# Oil, charge and a tryptophan: fitting a small helical binder to a response regulator receiver protein

The target is a response regulator receiver protein from *Spirosoma*, part of a family that bacteria use to relay signals. The site poses a mixed chemical problem. Leu45, Phe46, Val68, Met69, Leu77, Met80 and Trp84 offer greasy surface, but threonines, histidines and the acids Asp40, Asp43, Glu76 and Asp81 sit among them. A binder has to cover the oil without stranding the polar groups.

Target sequence: MRQATNPLIYVVDDDPYHLELVNYIFRRYHAHCKLRCFNDGTDMLFHLTHQLDRQLPNLILLDWNMPVMAGNHVLELLRMDSQWQSIPVVVLSNSEVDKDRARSYHLGGRAFIAKAETLQELIDTIALILELWLA

The binder is a 66-residue minibinder with three helices. Helices 2 and 3 and the loop between them face the target.

Starting binder sequence: MREELIKEIKELIEEVKEKNEEYGEKFEILLEILKDLVKMGFSSEMITKFAEIIKENAEKILEKLN

Predicted starting complex, target first:
């Protein structure tokens, strides 16, 4: 099937304002998607491990810099499980350091994208991500 | 060996919890996830890597909190 019916998207970011904006964008422009927001990688890993949504996500939007469980370590763990490694992960980061971009790609991230500074930029960014990476 | 690593992680989590209860609780959840992965039969390679990540991150958080 080219598109999943009601695709499940995980968004992991320790910034509650960013999660609020992403949630707004999905409700307004991508209501067919089921969105799960996590304020840290720990809670997201708990959901994955226990399959609390009874399906794996079709896409993960992952913040790079987070306390406790940073994006690089989340990617590292996801690539080690045969079921989890197939999930496309797009990193959203305030970091523009080339080292972080290269690390993300090495760990299996599909893209490393700077976080948008305006609502319109974030709307456009999410639309593009869904077009390119949501199978 | 794994028992020694788990003991180290528990000690680190206690120290983190004393300095920042919220972060300590998140590390406790990570340790519970690790135990659940063992029960579910995940590979020993993944279990070991996850435990090492928990330890490393707890150590880094303690350094920042001091």
């Amino acid at each position: 099937m080219r598109q999943a019916t009601n695709p499940l998207i995980y968004v992991v970011d320790d910034d509650p304002y960013h999660l609020e904006l992403v949630n707004y964008i999905f409700r307004r422009y991508h209501a067919h998607c089921k969105l799960r927001c996590f304020n840290d990688g720990t809670d997201m890993l708990f959901h994955l491990t226990h399959q609390l949504d009874r399906q794996l996500p079709n896409l993960i939007l992952l913040d790079w810099n987070m306390p406790v469980m940073a994006g690089n370590h989340v990617l590292e763990l996801l690539r080690m499980d045969s079921q989890w490694q197939s999930i496309p992960v797009v990193v959203l980061s305030n970091s523009e350091v080339d080292k972080d971009r290269a690390r993300s790609y090495h760990l299996g991230g599909r893209a490393f994208i700077a976080k948008a500074e305006t609502l319109q930029e974030l709307i456009d960014t999410i639309a593009l991500i869904l077009e390119l990476w949501l199978a | 060996m794994r028992e020694e690593l788990i003991k180290e992680i528990k000690e680190l989590i206690e120290e983190v919890k004393e300095k920042n209860e919220e972060y300590g609780e998140k590390f406790e959840i990570l340790l519970e996830i690790l135990k659940d992965l063992v029960k579910m039969g995940f590979s020993s390679e993944m279990i070991t890597k996850f435990a090492e990540i928990i330890k490393e991150n707890a150590e880094k958080i303690l350094e920042k909190l001091n």

Structures and binding effects here are all computed, plausible perhaps, but not measured. Each variant is compared with the baseline, the best design so far, and its swaps are kept only if it is predicted to bind better.

1. Do Ile29→Met/Phe50→Trp help or hurt? In the baseline, Ile29 on helix 2 touches the target's Thr42, and Phe50 on helix 3 rests against its Leu77. The pair is predicted to hurt, so the baseline stands. Met29 adds contact with Phe46 and Trp50 adds Leu45, but elsewhere the binder's Met40 loses Thr49 and its Met46 loses Trp84. Perhaps the bulkier Trp50 costs more than it brings, though two swaps together can't show that.

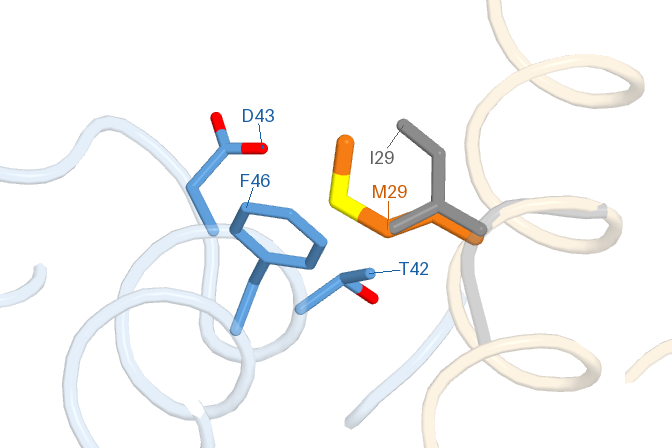
Ile29→Met, with the old side chain in gray, the new one in orange and the target's Thr42, Asp43 and Phe46 in blue. Throughout, dashed lines are the polar contacts of just the one model drawn; a bond that most other predictions lack is treated as absent in the text.

2. Any binding benefit from Tyr23→Asn/Phe27→Arg/Ile33→Val, all on helix 2? Tyr23 covers the target's Pro67 and Val68, Phe27 also meets Val68, and Ile33 sits among Leu45, Phe46 and Thr49. None: binding is predicted to be much worse, and the baseline is unchanged. The model can't place this variant with confidence, so its new contacts can't be read. A likely reason is the loss of greasy surface, with a charge now facing Val68, but the three swaps can't be separated.

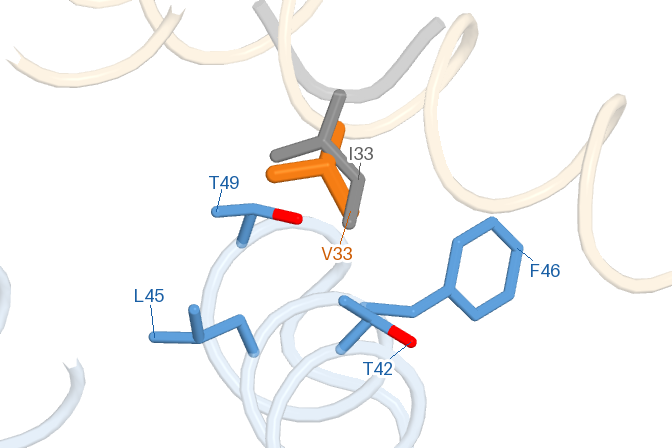
Ile33→Val near the target's Leu45, Phe46 and Thr49.

3. Is Phe50→Trp, now on its own, something I'd regret ordering, binding-wise? Phe50 lies on helix 3 against the target's Leu77. Probably; predicted binding gets worse, and Phe50 stays. Trp50 keeps Leu77 and reaches Leu45, while Met40 on the binder loses Thr49. This isolates the swap: more aromatic surface is no gain here, possibly because the larger ring disturbs the fit nearby.

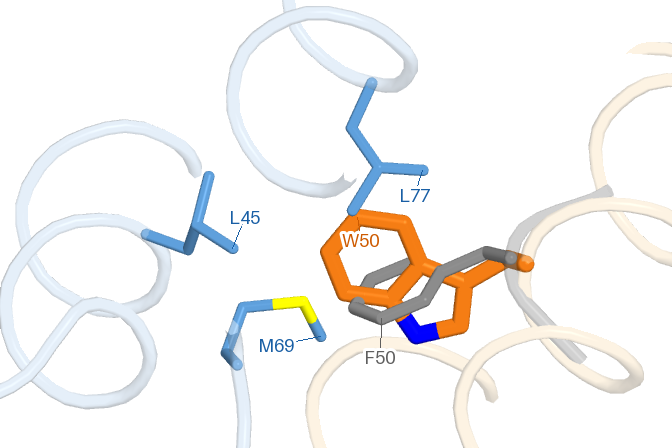
Phe50→Trp beside the target's Leu45, Met69 and Leu77.

4. Is the Ile29→Leu/Ile33→Met/Leu37→Thr variant worse at binding the target than the baseline? All three positions are on helix 2: Ile29 touches the target's Thr42, Ile33 touches Leu45, Phe46 and Thr49, and Leu37 touches Thr49. Yes, it is predicted to be worse, and none of the swaps is kept. Leu29 gains Phe46, but Met33 loses Thr49 and Thr37 only grazes it. The smaller, more polar Thr37 may give up useful greasy contact, though the blame can't be assigned.

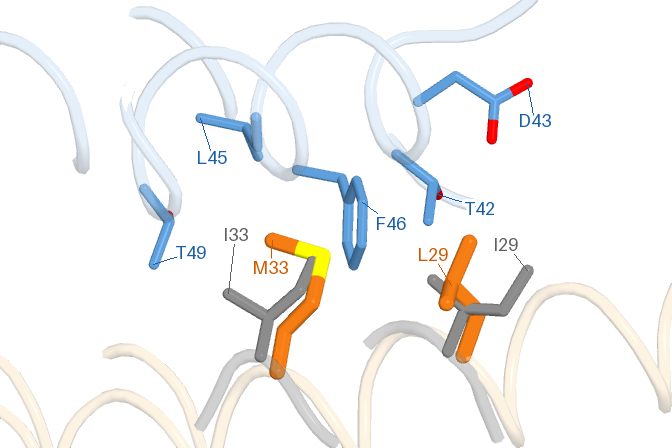
Ile33→Met and Ile29→Leu near the target's Thr42, Leu45, Phe46 and Thr49.

5. Would you kindly tell me whether the Glu56→Arg variant is a gain or a loss for binding? Glu56, on helix 3, sits at the interface's edge, just brushing the target's His73. Seemingly a loss, by prediction, so Glu56 stays. Arg56 brushes His73 in much the same way, while elsewhere Met40 loses Thr49 and Asn57 loses its packing against Val68. The swap reverses a charge, but the contacts don't show why that should matter.

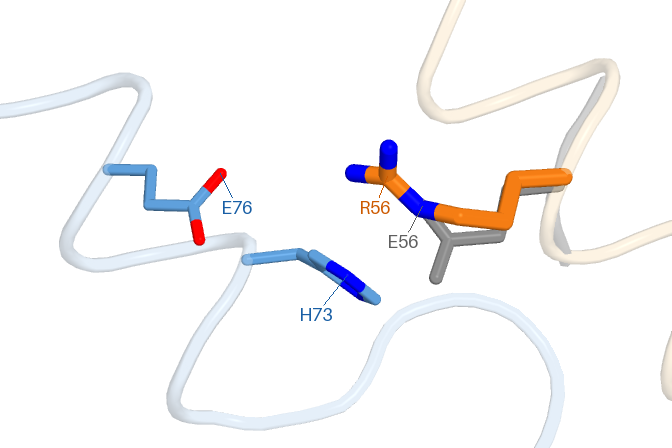
Glu56→Arg near the target's His73 and Glu76.

6. Do Leu30→Gln/Asp36→Thr help or hurt? On helix 2, Leu30 lies against the target's Thr42 and Met69, while Asp36 contacts His50 and hydrogen-bonds to it. They are predicted to help, and both join the baseline. Gln30 keeps both neighbors and adds a hydrogen bond to Thr42; Thr36 keeps the bond to His50 and also touches Thr49. Polar side chains that still make contact probably suit this stretch, though the gain belongs to the pair.

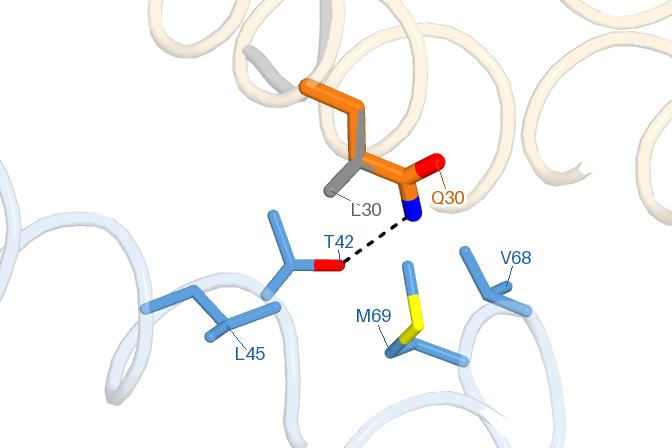
Leu30→Gln near the target's Thr42 and Met69.

7. Any binding benefit from Lys26→Leu/Met46→Lys/Ile53→Val? Lys26 on helix 2 forms salt bridges with the target's Asp40 and Asp43. On helix 3, Met46 covers Leu77, Met80 and Trp84, and Ile53 covers Met69, His73 and Leu77. None; it's a predicted liability, and a large one, so the baseline holds. Leu26 touches Asp40 and Val68 without any salt bridge, Lys46 keeps only Met80, hydrogen-bonding to its backbone, and Val53 keeps only His73. Losing charge pairing and greasy cover together is a reasonable explanation.

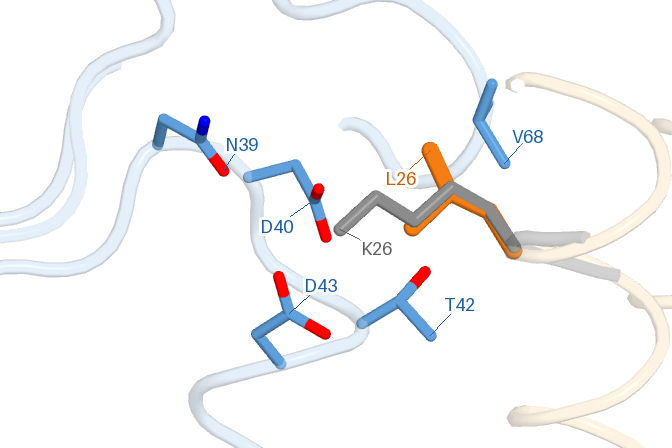
Lys26→Leu near the target's Asp40, Asp43 and Val68.

8. Is Lys26→His/Ile33→Tyr/Asn57→Leu something I'd regret ordering? Lys26 pairs with the target's Asp40 and Asp43, and Ile33 fills in against Leu45, Phe46 and Thr49. Asn57, on helix 3, hydrogen-bonds to His73 and to the backbone of Val68. Probably; binding is predicted to be far worse, and all three original residues stay. The model settles on no reliable placement, so there are no new contacts to interpret. Leu57 can't make Asn57's side-chain hydrogen bonds, which may be part of the trouble.

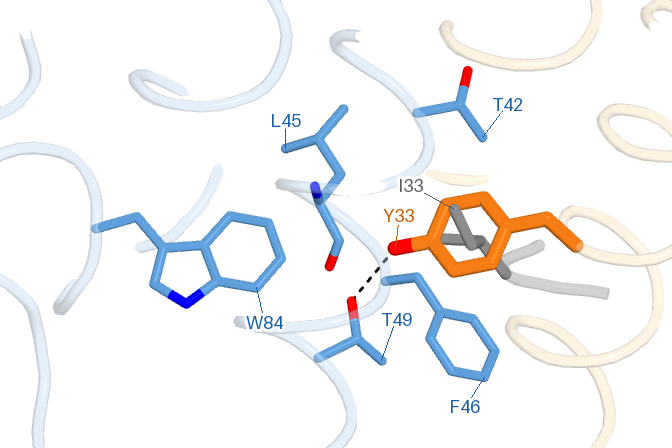
Ile33→Tyr near the target's Leu45, Phe46, Thr49 and Trp84.

9. Is the Met46→Leu variant worse at binding the target than the baseline? Met46, on helix 3, touches the target's Leu77, Met80 and Trp84. No, it is predicted to be better, and Leu46 enters the baseline. Oddly, Leu46 touches only Met80 and Asp81, while the binder's Met40 picks up Gln51. The credit belongs to this single swap, but the contacts don't explain it.

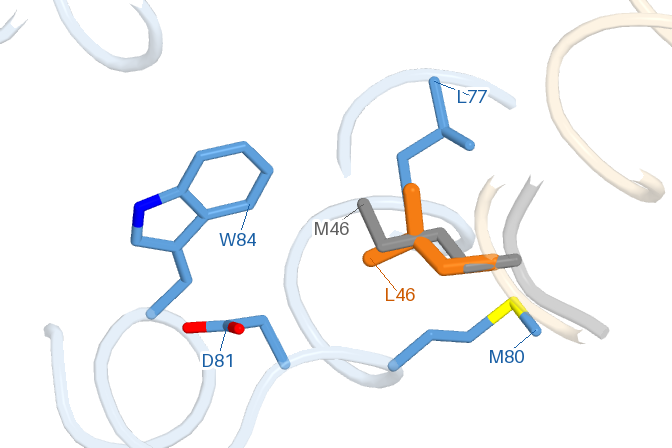
Met46→Leu beside the target's Leu77, Met80, Asp81 and Trp84.

10. Is the Phe42→Ile/Leu46→Tyr variant a gain or a loss for binding, in your view? Phe42, in the loop between helices 2 and 3, rests on the target's Asp81 and Trp84; Leu46 meets Met80 and Asp81. Seemingly a loss, and a large one by prediction, so neither swap is kept. Ile42 merely skims Met80. Tyr46 touches Arg79 and Met80 and hydrogen-bonds to Arg79's backbone. Losing the aromatic contact with Trp84 is a plausible cause, though Tyr46 may share the blame.

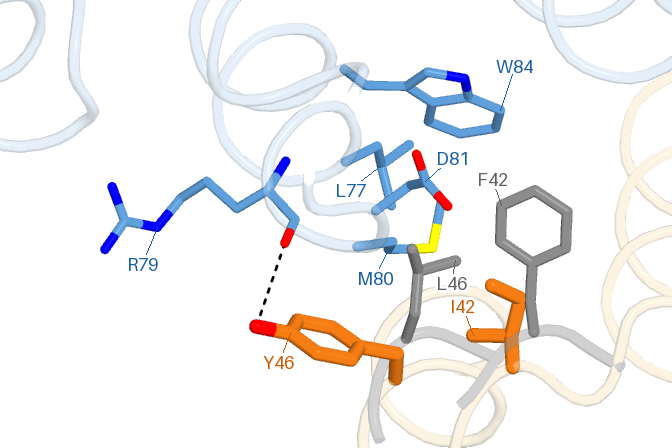
Leu46→Tyr and Phe42→Ile near the target's Arg79, Met80, Asp81 and Trp84.

11. Do Tyr23→Lys/Leu46→His help or hurt? Tyr23 covers the target's Pro67 and Val68 from helix 2, and Leu46 meets Met80 and Asp81 from helix 3. They are expected to hurt, and the baseline stays put. Lys23 scarcely reaches Val68, and His46 keeps Met80 but not Asp81. Both swaps put more polar groups where greasy ones sat, which may be why; the binder's Leu37 and Met40 do gain Trp84, evidently without making up the difference.

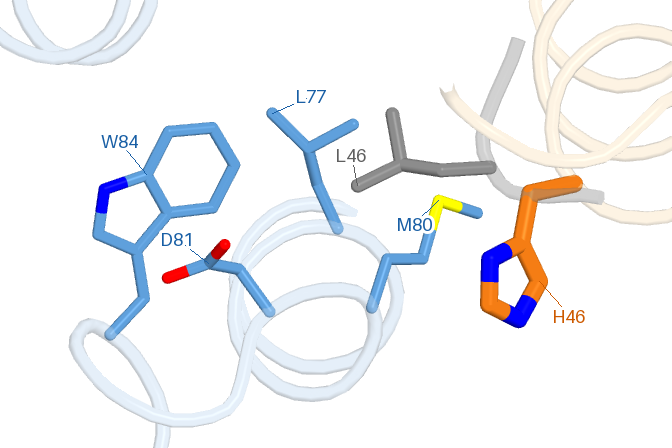
Leu46→His near the target's Met80, Asp81 and Trp84.

12. Any binding benefit from Gln30→Asn/Glu32→His/Lys49→Arg? Gln30 touches the target's Thr42 and Met69 and hydrogen-bonds to Thr42. Glu32, also on helix 2, has no steady partner. Lys49, on helix 3, touches Met80 and Glu76 and forms a salt bridge with the latter. No benefit, no harm, according to the prediction, so the baseline is left as it is. Asn30 keeps the hydrogen bond but loses Met69, His32 gains Phe46 and a hydrogen bond to His50, and Arg49 preserves Lys49's contacts. Keeping the positive charge at 49 probably helps this trio break even.

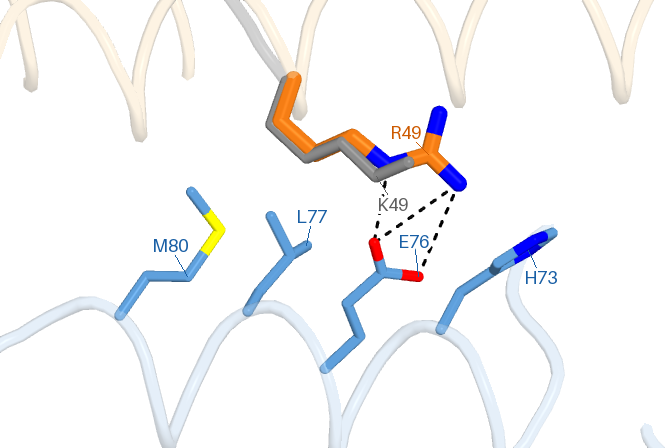
Lys49→Arg near the target's Glu76 and Met80.

13. Is Leu46→Met/Lys49→Tyr something I'd regret ordering, binding-wise? Leu46 touches the target's Met80 and Asp81, and Lys49 pairs with Glu76 while lying against Met80. Probably; predicted binding gets worse, and both originals stay. Met46 returns to Leu77, Met80 and Trp84, while Tyr49 touches Glu76, Leu77 and Met80 but has no positive charge to offer Glu76. That lost salt bridge may matter, as may the return of Met46, which fared less well than Leu46 when the two were compared alone.

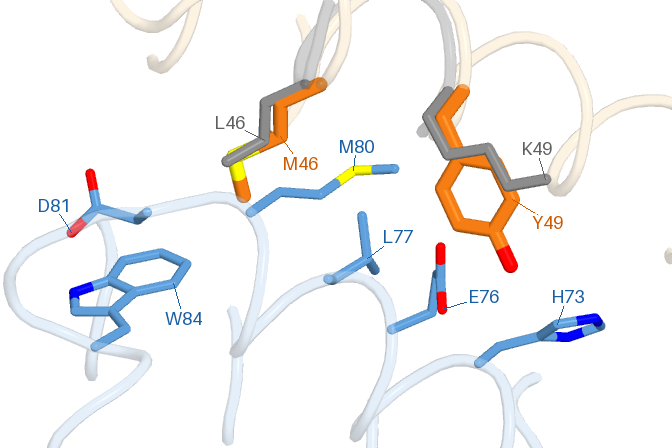
Lys49→Tyr and Leu46→Met near the target's Glu76, Leu77, Met80 and Trp84.

14. Is the Ile6→Glu/Leu12→Ile/Ala51→Ser variant worse at binding the target than the baseline? Ile6 and Leu12 are on helix 1 and Ala51 is on helix 3; none has a steady contact with the target. No, it is predicted to be better, and all three swaps are carried forward. The new residues don't touch the target either, and Met40 even loses Gln51. The interface offers no explanation, and the trio can't be split.

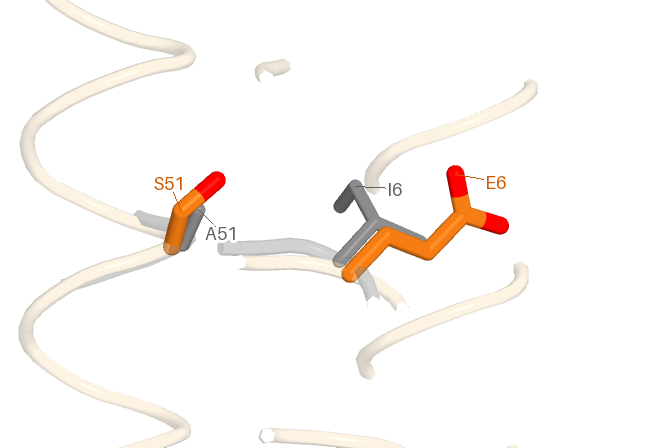
Ile6→Glu and Ala51→Ser, with no target residue close enough to be drawn.

15. Is the Asn20→Leu/Phe27→Tyr/Glu56→Gln variant a gain or a loss for binding? Of the three, only Phe27 on helix 2 has a steady contact, with the target's Val68; Asn20 is in a loop and Glu56 on helix 3. Seemingly a loss, with a large predicted drop, so the baseline keeps its residues. Tyr27 still touches Val68, and the other two still touch nothing. Tyr27's added hydroxyl may sit poorly beside a greasy valine, but the contacts barely change and don't settle it.

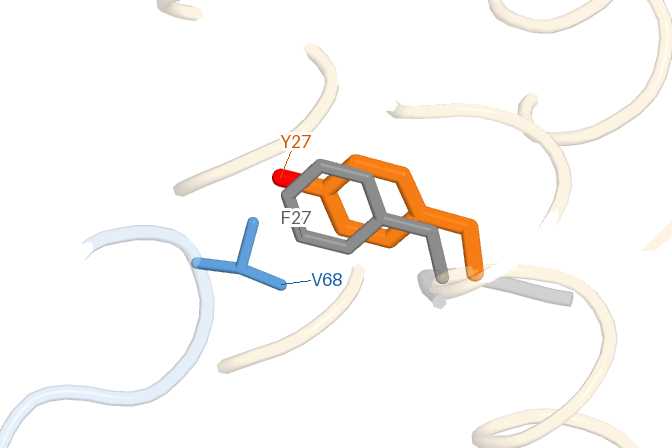
Phe27→Tyr against the target's Val68.

16. Do Lys26→Asn/Ile53→Val/Ile61→Phe help or hurt? Lys26 forms salt bridges with the target's Asp40 and Asp43, Ile53 covers Met69, His73 and Leu77, and Ile61, farther along helix 3, skims Val68. They are predicted to hurt badly, and none is adopted. Asn26 turns to Thr42 and Val68, with a hydrogen bond to Thr42, Val53 loses Leu77, and Phe61 has no steady contact. The neutral Asn26 can't replace the salt bridges, a likely part of the cost.

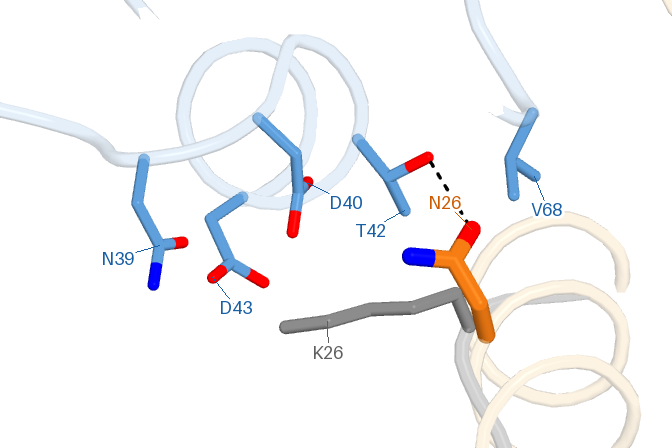
Lys26→Asn near the target's Asp40, Thr42, Asp43 and Val68.

17. Any binding benefit from Glu32→Pro/Phe42→Met? Glu32, within helix 2, only skims the target's Phe46, while Phe42 in the loop lies on Asp81 and Trp84. None; the pair is a serious liability by prediction, and the baseline survives. The modelled complex is too uncertain to read new contacts from. Proline tends to disrupt helices, so Pro32 is a natural suspect, but Phe42's lost ring could contribute too.

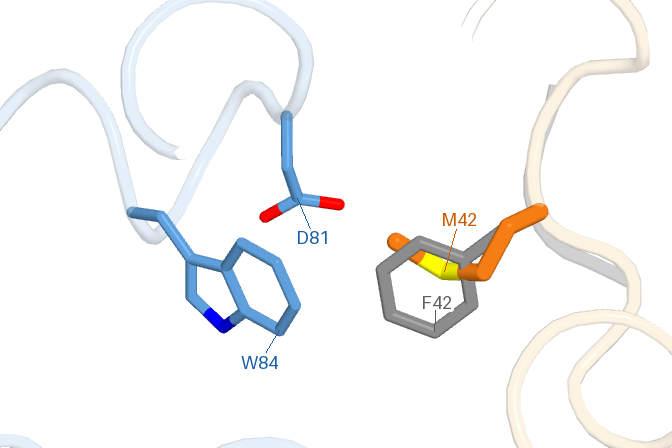
Phe42→Met near the target's Asp81 and Trp84.

18. Is Leu46→Asn/Ile53→Phe/Leu62→Ala, all on helix 3, something I'd regret ordering? Leu46 touches the target's Met80 and Asp81, Ile53 touches Met69, His73 and Leu77, and Leu62 touches nothing steadily. Probably; binding is expected to be far worse, and the swaps are dropped. Asn46 keeps only Met80, Phe53 loses Leu77, and Lys49 loses Glu76, salt bridge included. A polar Asn46 beside Met80 and a broken charge pair may both count.

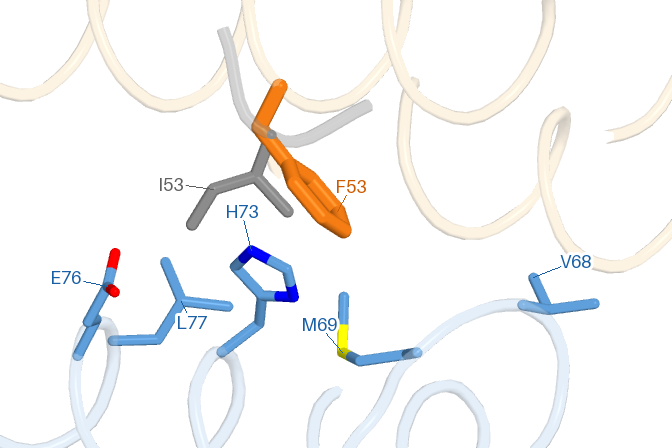
Ile53→Phe near the target's Met69, His73 and Leu77.

19. Is the Tyr23→Arg/Thr36→Asp variant worse at binding the target than the baseline? On helix 2, Tyr23 covers the target's Pro67 and Val68, while Thr36 touches Thr49 and His50 and hydrogen-bonds to His50. Yes, it is predicted to be worse, so Tyr23 and Thr36 remain. Arg23 keeps Val68 but loses Pro67; Asp36 keeps His50, hydrogen bond included, but loses Thr49. Swapping an aromatic ring for a charge at 23 may weaken the greasy contact, though Asp36 could share the blame.

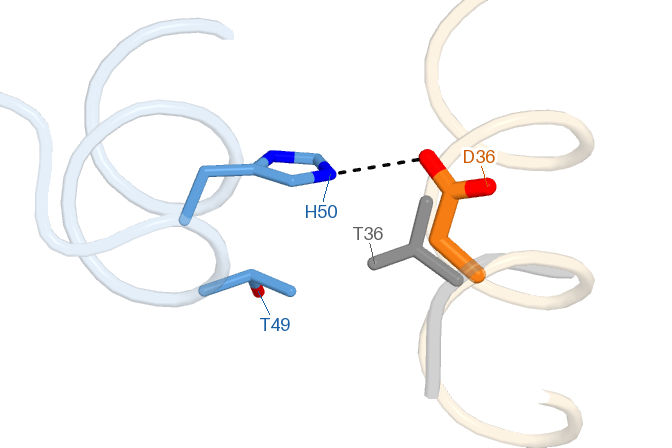
Thr36→Asp near the target's Thr49 and His50.

The best design overall is therefore the baseline left by the Ile6→Glu/Leu12→Ile/Ala51→Ser variant, which also carries Leu30→Gln, Asp36→Thr and Met46→Leu. It is predicted to bind far better than the starting design.

Final binder sequence: MREELEKEIKEIIEEVKEKNEEYGEKFEIQLEILKTLVKMGFSSELITKFSEIIKENAEKILEKLN

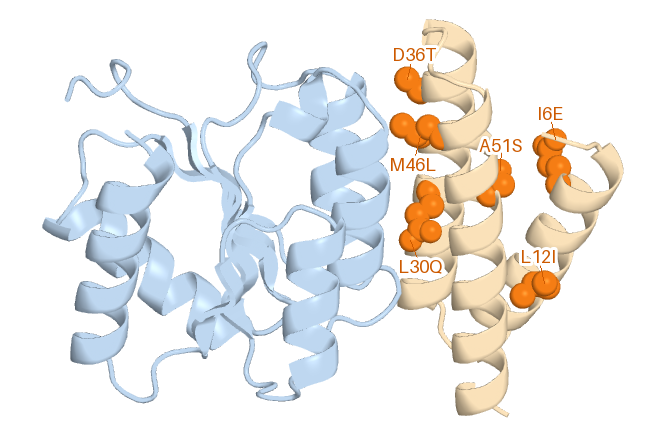
The whole final complex, with the target in pale blue, the binder in pale orange, and the side chains that differ from the start as orange spheres.

What does this target want from a binder? The predictions favor greasy side chains from helix 2 over the target's oily patches: Tyr23 and Phe27 at Pro67 and Val68, and Ile29 and Ile33 around Thr42, Leu45 and Phe46. Every replacement tried at these positions sits in a losing variant, though always alongside other swaps. Phe42 by Trp84 and Ile53 by Met69 and Leu77 follow the same pattern. At 50, the evidence is cleaner: Phe beats Trp on its own. At 46, Leu beats Met on its own, and polar or charged replacements appear only in losing combinations.

Charge matters at the edges. Lys26 faces Asp40 and Asp43, and Lys49 faces Glu76; a positive side chain looks wise at both, with Arg49 tolerated in a neutral trio. Between them, Gln30 and Thr36 suit Thr42 and His50, and Asn57 is worth keeping for its hydrogen bonds. Glu56 is best left alone, since Arg there is predicted to hurt by itself.

The things to avoid, then, are charges over Val68, oversized rings at 50, and neutral swaps at 26. A proline inside helix 2 is also a poor bet, though it was tried only alongside another swap. And residues far from the target still deserve attention: three of them came with a predicted gain that the contacts can't explain.